# A nanobody against the plasmid maintenance system killer protein of Posidoniimonas corsicana

This site on the plasmid maintenance system killer protein of Posidoniimonas corsicana posed a problem of mixed chemistry. A strand offered backbone groups for hydrogen bonding, hydrophobic side chains lay beside it, and acidic and basic residues flanked both. A binder had to cover the nonpolar surface without burying unpaired polar groups. All structures and binding changes described here were computed, and none was measured in the lab.

Target sequence: MEVRHVDSDLEDAERNPEYRGALDRKRLRDFRKVMNVLRQVSNETELLRFRSLNYERLKGKRKHEHSVRTNKQWRLIFEIEKRGGPNNNVLVIKGIEDYH

Starting nanobody (VHH): QVQLVESGGGLVQAGGSLRLSCAASERTFSLGLMGWFRQAPGKEREFVAAISASGRTTDYADSVKGRFTISRDNNKNTISLQMNSLKPEDTAVYYCAASRLFGLSVDEDIFKHWGQGTQVTVSS

Predicted structure:
């Protein structure tokens, strides 16, 4: 899917092999693995095929947010920007948060 | 238990400047995204500014763009808000907040930790 970063530090973390920032090596590796999957799928419902990602929509006041796990402790938060077709949606990457 | 303590509030004339500071009981680097919110009497609390964990990415409410600057000193475990060209409409209690998000969001619900607030009053 098309991806847009709202945080330039996370964009740098995904794309820059020389990245030195807020994410340690383990979180960086896990983040990059998940980003590769997000870029390869055609739509968000395909994420359900990746059981380890535990794709879900958040609830309550956060119901516009979606998550996938990067590991047992951390999850990637994104929103979906609709662009007039089921396969034209854009993933808006918000960040990585402590799930527990 | 994280604790956030705001300081630097007070009374200032319109057109003046004020610098708010927020001290954290944990390293600010580990607190992730931090920011400032404000609440005027009789109004809902509103977003003012946010800064990413690294300090590289910032965002501002439209009403303060060009006048306010958020900054972060992870060595001193502080964030700051430099407020210039103050207007009576900026009068509010200002709150420091932290999210443990490594990213950027202006959504109040992602911020899990809050200070007690500091009063800023701008007189005409």
């Amino acid at each position: 899917m098309e991806v847009r970063h709202v945080d330039s530090d996370l964009e740098d973390a995904e794309r820059n092999p020389e990245y030195r920032g807020a994410l340690d090596r383990k979180r960086l590796r896990d983040f990059r693995k998940v980003m590769n999957v997000l870029r390869q799928v055609s739509n968000e419902t395909e994420l359900l095929r990746f059981r380890s990602l535990n794709y879900e929509r958040l609830k309550g006041k956060r119901k516009h947010e979606h998550s996938v796990r990067t590991n047992k402790q951390w999850r990637l938060i994104f929103e979906i920007e609709k662009r007039g077709g089921p396969n034209n949606n854009v993933l808006v990457i918000k960040g990585i948060e402590d799930y527990h | 238990q994280v604790q956030l303590v705001e300081s630097g509030g007070g009374l200032v004339q319109a057109g003046g400047s004020l610098r708010l500071s927020c001290a954290a009981s944990e390293r600010t680097f580990s607190l992730g995204l931090m920011g400032w919110f404000r609440q005027a009497p009789g109004k809902e609390r509103e977003f003012v500014a946010a800064i990413s964990a690294s300090g590289r990415t910032t965002d501002y409410a439209d009403s303060v763009k060009g006048r306010f600057t958020i900054s972060r000193d992870n060595n001193k475990n502080t964030i700051s808000l430099q407020m210039n060209s103050l207007k009576p409409e900026d009068t509010a209690v200002y709150y420091c907040a932290a999210s443990r998000l490594f990213g950027l969001s202006v959504d109040e619900d992602i911020f899990k930790h809050w200070g007690q607030g500091t009063q800023v009053t701008v007189s005409s």

Residues are numbered sequentially along each chain, not by an antibody scheme. Each variant was built on the current lead, the best design up to that point.

## CDR3 along the target strand

In the starting design, CDR3 ran along the target's Lys94 to Glu97. Binder Phe102 and Leu104 paired their backbones with target Ile96 and Lys94, respectively, while binder Asp107, Asp109 and Ile110 faced a charged target loop spanning Lys61 to Glu65. In CDR2, Ser54, Arg56 and Thr57 made polar contacts with the target's acidic stretch from Asp7 to Asp12. In CDR1, Phe29 rested on target Ala22.

Against the starting design, Ala53Asp/Leu101Ala/Gly103Asp lost heavily on predicted binding. Binder Leu101 had covered target Gly95, Ile96 and Glu97. Ala53 in CDR2 had grazed target Ala22, and Gly103 had lain just within reach of target Asp7, Leu10, Lys94 and Gly95. The variant could not be placed reliably on the target. Lost packing and new negative charge near an acidic surface were both plausible causes.

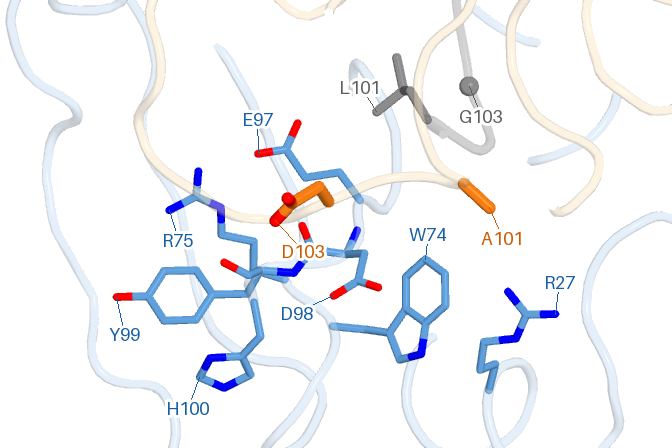
Leu101Ala/Gly103Asp laid onto the earlier pose, with old side chains gray, new ones orange and target residues, including Trp74, Glu97 and Asp98, blue. Throughout, dashed lines are the polar contacts of just the one model drawn; only those that persist from model to model count as bonds in the text.

With Gly103Ala/Asp107Asn, modelled binding got much worse. Binder Asp107 had hydrogen-bonded to target His64 while sitting near the like charge of target Glu65. An amide should have eased that repulsion, so suspicion fell on position 103, where even a methyl group might have crowded the target. No dependable complex emerged to test that reading, and the mutations were not tried separately.

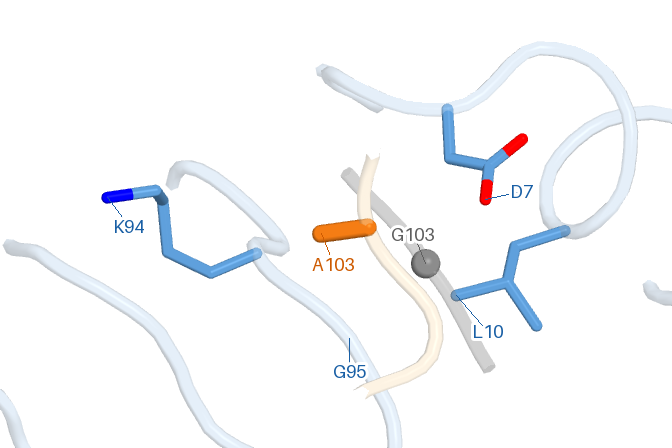
Gly103Ala beside target Asp7, Leu10, Lys94 and Gly95.

For predicted binding, Leu101His/Asp107Thr was beneficial, and this variant became the current lead. Like leucine, binder His101 lay against target Gly95 and Glu97. It gave up packing on target Ile96 but added hydrogen bonds to Glu97 and the Lys94 backbone. Binder Thr107 traded the bond to target His64 for packing against Arg62 and removed the negative charge near target Glu65, which now hydrogen-bonded to binder Ser105. Either mutation, or both, could have supplied the gain.

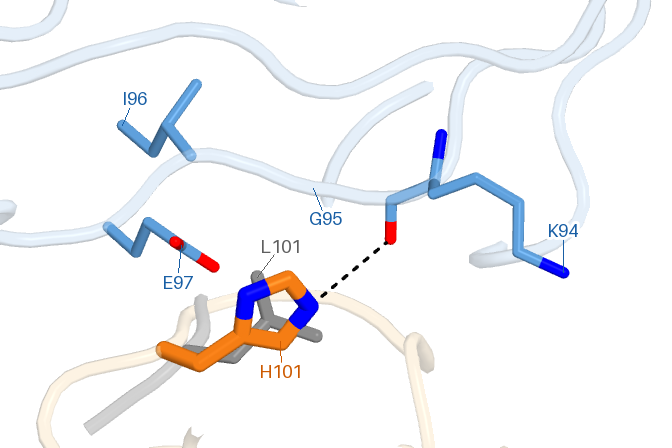
Leu101His beside target Lys94, Gly95, Ile96 and Glu97.

Phe29Leu/Gly103Pro/Leu104Val was evaluated next, and the resulting nanobody was predicted to bind far more loosely than the current lead. Binder Phe29 had rested on target Gly21 and Ala22, and Leu104 had paired with the backbone of target Lys94. No credible binding mode remained. Proline restricts the backbone and may have distorted the paired segment, although its effect was not isolated.

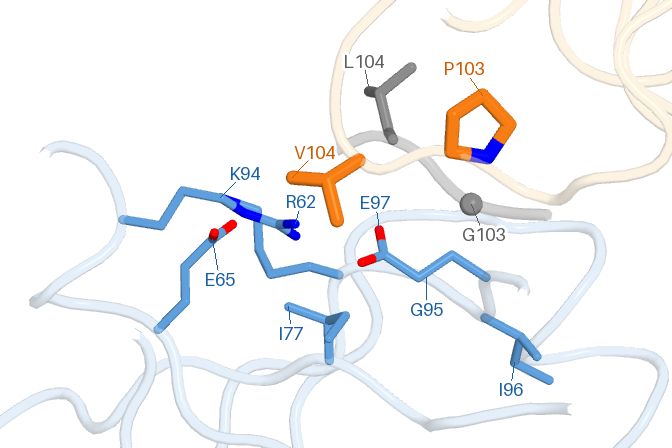
Gly103Pro/Leu104Val with target Ile77 and the strand from Lys94 to Glu97.

## CDR3 beside the charged loop

In the Ile110Phe variant, predicted recognition of the target was much poorer. Binder Ile110 had only brushed target Arg62 and Glu97, yet this single mutation left the complex without a reliable structure. The position probably lacked room for an aromatic ring, a reminder that light contact need not mean free space.

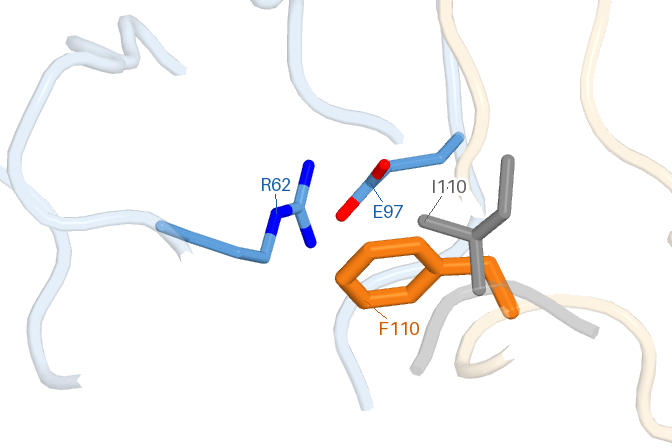
Ile110Phe near target Arg62 and Glu97.

Against the current lead, Ser105Arg/Thr107Pro lost by a wide margin in computed binding. Binder Ser105 had hydrogen-bonded to target Glu65 and Thr107 had leaned on target Arg62, but their replacements could not be located with confidence. Arginine might have paired with the glutamate, yet it also brought bulk and positive charge toward the target's basic residues, while proline may have bent the loop.

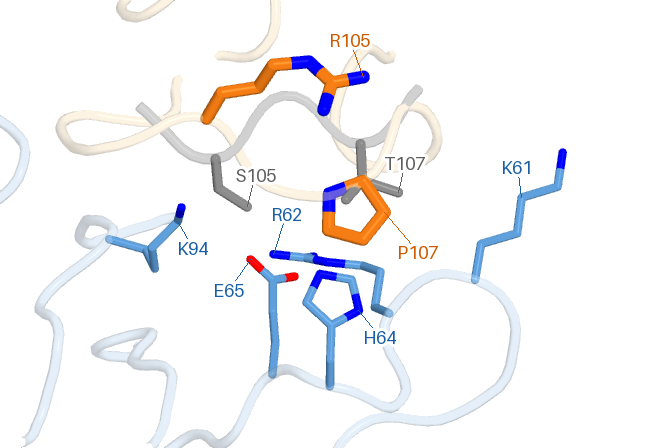
Ser105Arg/Thr107Pro laid onto the earlier pose, near target Lys61, Arg62, His64, Glu65 and Lys94.

## The hydrophobic patch at target Trp74

When it came to Phe102Leu, predicted binding got much worse. Binder Phe102 had done double duty, setting its ring against target Ala22, Leu23 and Trp74 while its backbone paired with Ile96. Leucine yielded no trustworthy complex. Because this mutation stood alone, it suggested that hydrophobicity was not enough and that the patch needed the ring's size or flat face.

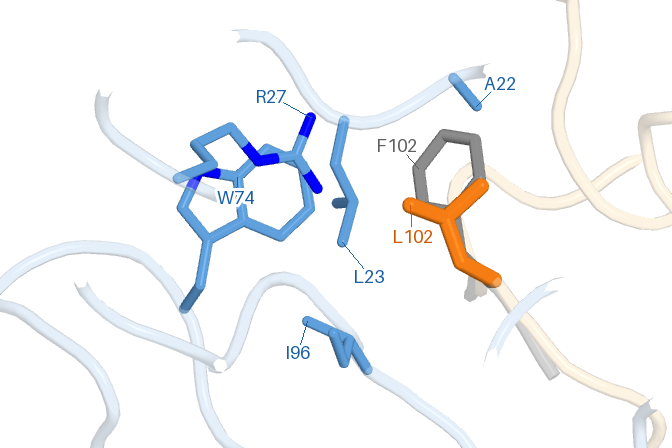
Phe102Leu among target Ala22, Leu23, Arg27, Trp74 and Ile96.

For modelled binding, Thr57Tyr/Phe102Ile was severely detrimental. Binder Thr57 in CDR2 had hydrogen-bonded to target Asp7, and Phe102 had covered the hydrophobic patch. The variant's placement was too uncertain to assign new contacts. Loss of the ring fitted the leucine result, though the bulky tyrosine may also have contributed.

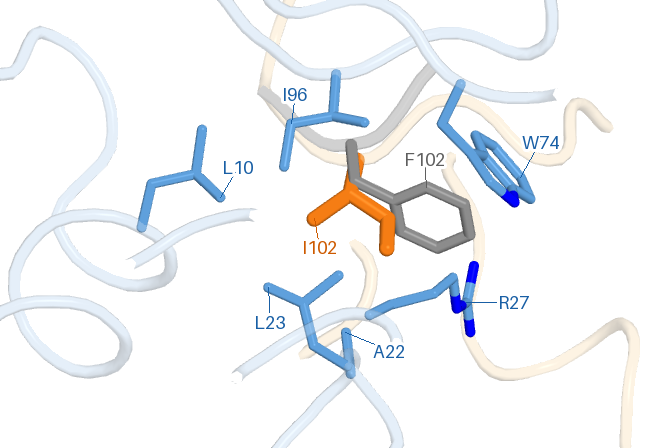
Phe102Ile with target Leu10, Ala22, Leu23, Trp74 and Ile96.

## CDR3 near target Lys94, and the CDR1 edge

Ser105Gly produced a nanobody expected to bind more loosely than the current lead. The binder's hydrogen bond to target Glu65 disappeared, and glycine made only glancing contact with target Lys94. The missing hydroxyl was the simplest explanation, possibly compounded by a more flexible loop.

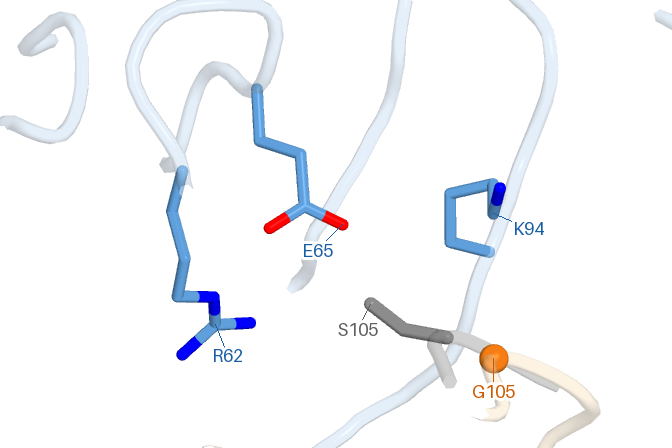
Ser105Gly near target Arg62, Glu65 and Lys94.

In the Phe29Tyr/Leu104Ile variant, computed recognition was poorer. Binder Tyr29 kept the packing on target Gly21 and Ala22 and added a hydrogen bond to the Ala22 backbone. Binder Ile104 retained the backbone pairing with target Lys94 and also touched Val6. The contacts looked richer, so they did not explain the loss.

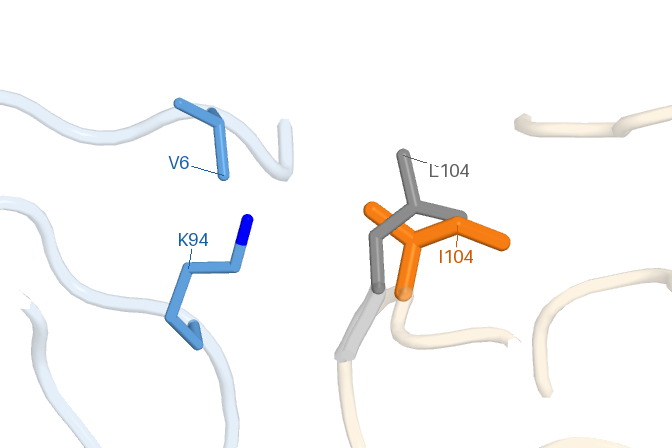
Leu104Ile beside target Val6 and Lys94.

Compared with the current lead, Phe29Trp/Leu104Ile lost on predicted binding. Binder Trp29 scarcely reached target Ala22, giving up the packing that phenylalanine had made, while Ile104 again met target Val6 and paired with Lys94. The isoleucine shared with the previous variant may have been a liability, but so may the larger rings at position 29.

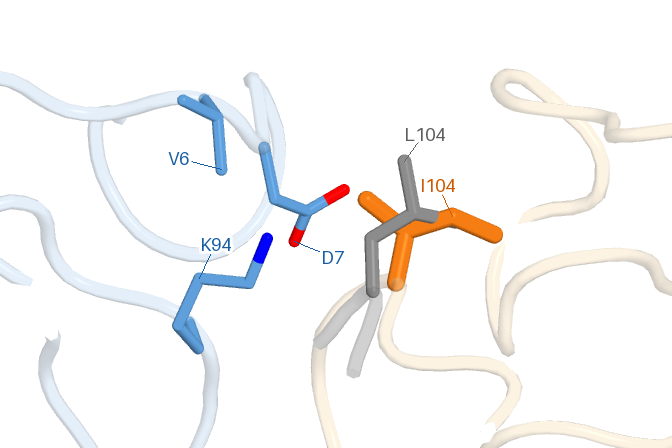
Leu104Ile with target Val6, Asp7 and Lys94.

With Phe29His/Phe102Leu/Leu104Asn, modelled binding fell sharply. The mutations affected the binder's contacts with target Gly21 and Ala22, the hydrophobic patch and the Lys94 backbone, and no convincing arrangement replaced them. Phe102Leu had caused such a collapse by itself, so little could be inferred about the other substitutions.

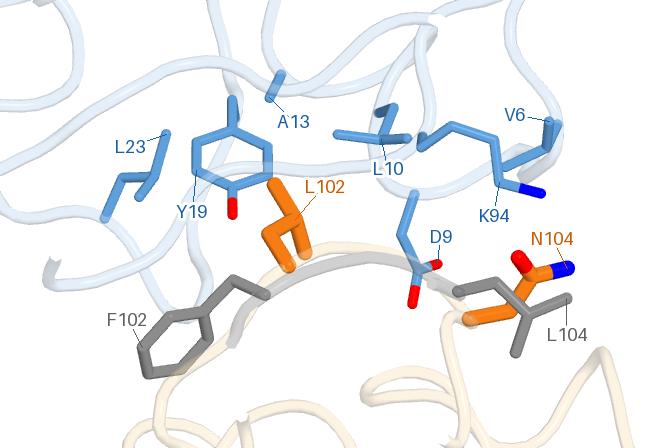
Phe102Leu/Leu104Asn near target Val6, Leu10, Tyr19, Leu23 and Lys94.

For predicted binding, Leu104Val was essentially neutral, and the current lead kept its leucine. Binder Val104 preserved the backbone hydrogen bond to target Lys94 and added packing against Asp7 and Lys94, to no evident benefit. A contact made through the backbone could plausibly tolerate a smaller aliphatic side chain. This also pointed away from valine as the sole cause of the Phe29Leu/Gly103Pro/Leu104Val loss.

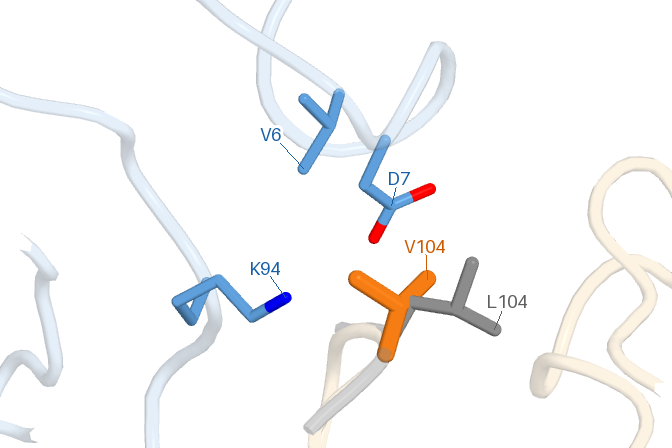
Leu104Val beside target Val6, Asp7 and Lys94.

## Target Arg62 and the face of the strand

Ile110Val gave a nanobody predicted to bind far more tightly than the current lead, which it replaced. Where isoleucine had only skimmed target Arg62 and Glu97, binder Val110 settled against Arg62. Elsewhere, binder Ser54 lost its hydrogen bond to target Asp9. Taken with the phenylalanine result, this suggested that a smaller side chain at position 110 let CDR3 seat more comfortably against the target.

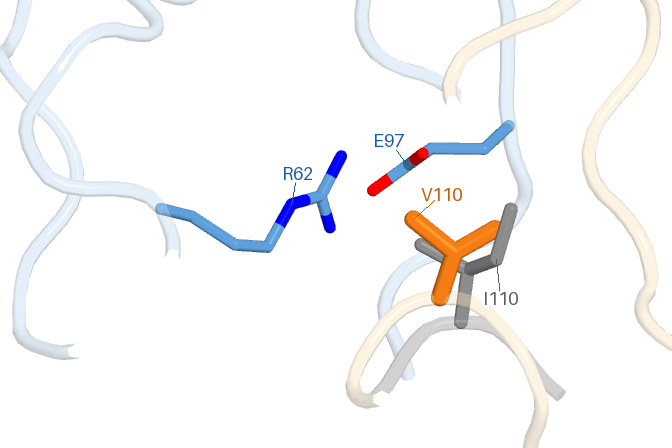
Ile110Val near target Arg62 and Glu97.

In the His101Phe variant, predicted recognition was about the same, and the current lead stood. Binder Phe101 gave up histidine's hydrogen bonds to target Lys94 and Glu97 but spread its packing over Ile77, Lys94, Gly95 and Glu97. Broader nonpolar contact may have offset the lost polar bonds. Other changes also ran both ways: binder Phe29 met target Ala22 and Ser54 regained its bond to target Asp9, whereas Ser105 released target Glu65, Thr107 left target Arg62, and binder Lys112 approached that arginine's like charge.

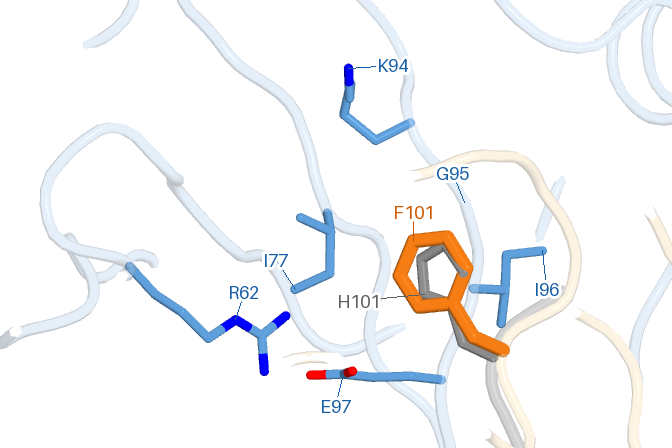
His101Phe with target Arg62, Ile77 and the strand from Lys94 to Glu97.

Against the current lead, Phe29Ser/His101Phe/Asp109Ala won on predicted binding, and all three mutations were carried forward. Binder Phe101 made the same broad contact as it had alone. Position 29 had no persistent target contact before or after, and Ala109 lay against target Arg62 as aspartate had. Binder Ser54 and Thr107 gained hydrogen bonds to target Asp9 and His64, respectively, while binder Arg56 lost its salt bridge to target Asp12, Ser105 lost its bond to target Glu65, and Lys112 neared target Arg62.

Since His101Phe alone had tied, the gain appeared to require Phe29Ser, Asp109Ala or both, perhaps in concert with the new ring. Their contacts did not reveal why.

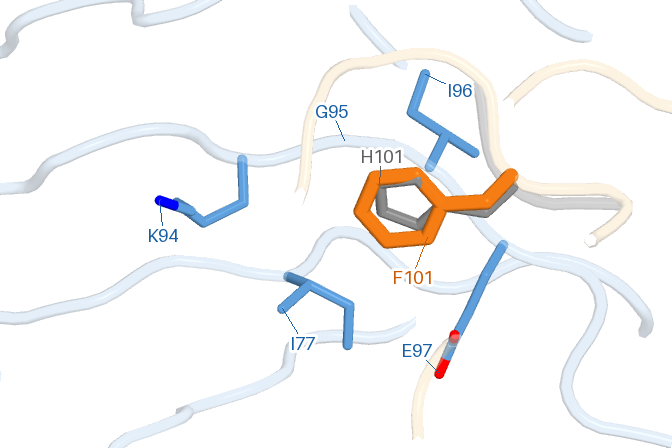
His101Phe against target Ile77, Lys94, Gly95, Ile96 and Glu97.

With Gly103Tyr/Leu104Gln, computed binding got much worse, and the current lead was retained. Binder Gly103 had lightly touched target Asp7, Leu10, Lys94 and Gly95, next to the backbone bond between binder Leu104 and target Lys94. The variant had no well-defined position on the target. Tyrosine may have been too large for that space, though glutamine could not be cleared of blame.

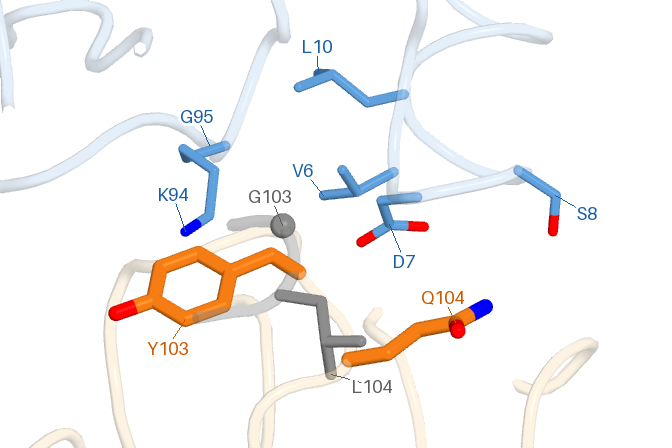
Gly103Tyr/Leu104Gln near target Val6, Asp7, Leu10, Lys94 and Gly95.

## The interface as a whole

The best design overall differed from the start by Phe29Ser/Leu101Phe/Asp107Thr/Asp109Ala/Ile110Val. It was predicted to bind far better than the starting nanobody, with a confidently modelled interface.

Final sequence: QVQLVESGGGLVQAGGSLRLSCAASERTSSLGLMGWFRQAPGKEREFVAAISASGRTTDYADSVKGRFTISRDNNKNTISLQMNSLKPEDTAVYYCAASRFFGLSVTEAVFKHWGQGTQVTVSS

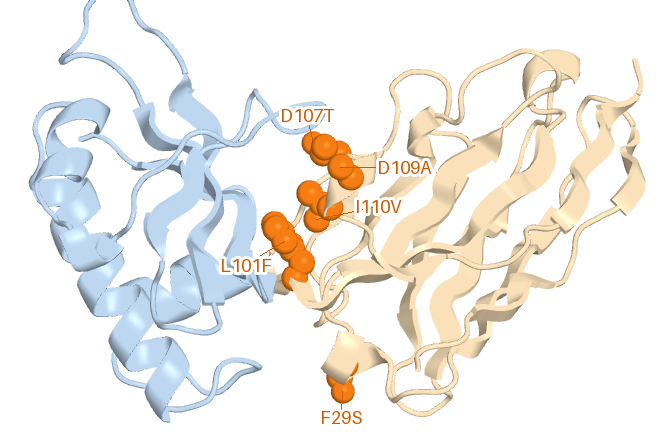
The final complex, with the target pale blue, the binder pale orange and side chains that differ from the start shown as orange spheres.

The predictions favored a CDR3 that paired with the target strand, joining the backbones of binder Arg100, Phe102 and Leu104 to target Asp98, Ile96 and Lys94, respectively. Arg100, never mutated, also formed a salt bridge with target Asp98 and lay against Trp74. In CDR2, polar Ser54, Arg56 and Thr57 engaged target Asp7, Ser8 and Asp9.

Among binder side chains, the clearest preferences were phenylalanine at 102 for the hydrophobic patch and compact valine at 110 beside target Arg62. Position 101 accepted histidine or phenylalanine, and 104 accepted leucine or valine. Serine was preferred to glycine at 105, although its bond to target Glu65 did not persist. Ser29, Thr107 and Ala109 belonged to favored combinations but were never tested alone.

The predictions argued against aliphatic replacements at binder position 102, added bulk at 110, and isoleucine at 104 combined with a larger ring at 29. They also favored leaving Gly103 alone: every variant that replaced it fared far worse, though each carried other mutations too.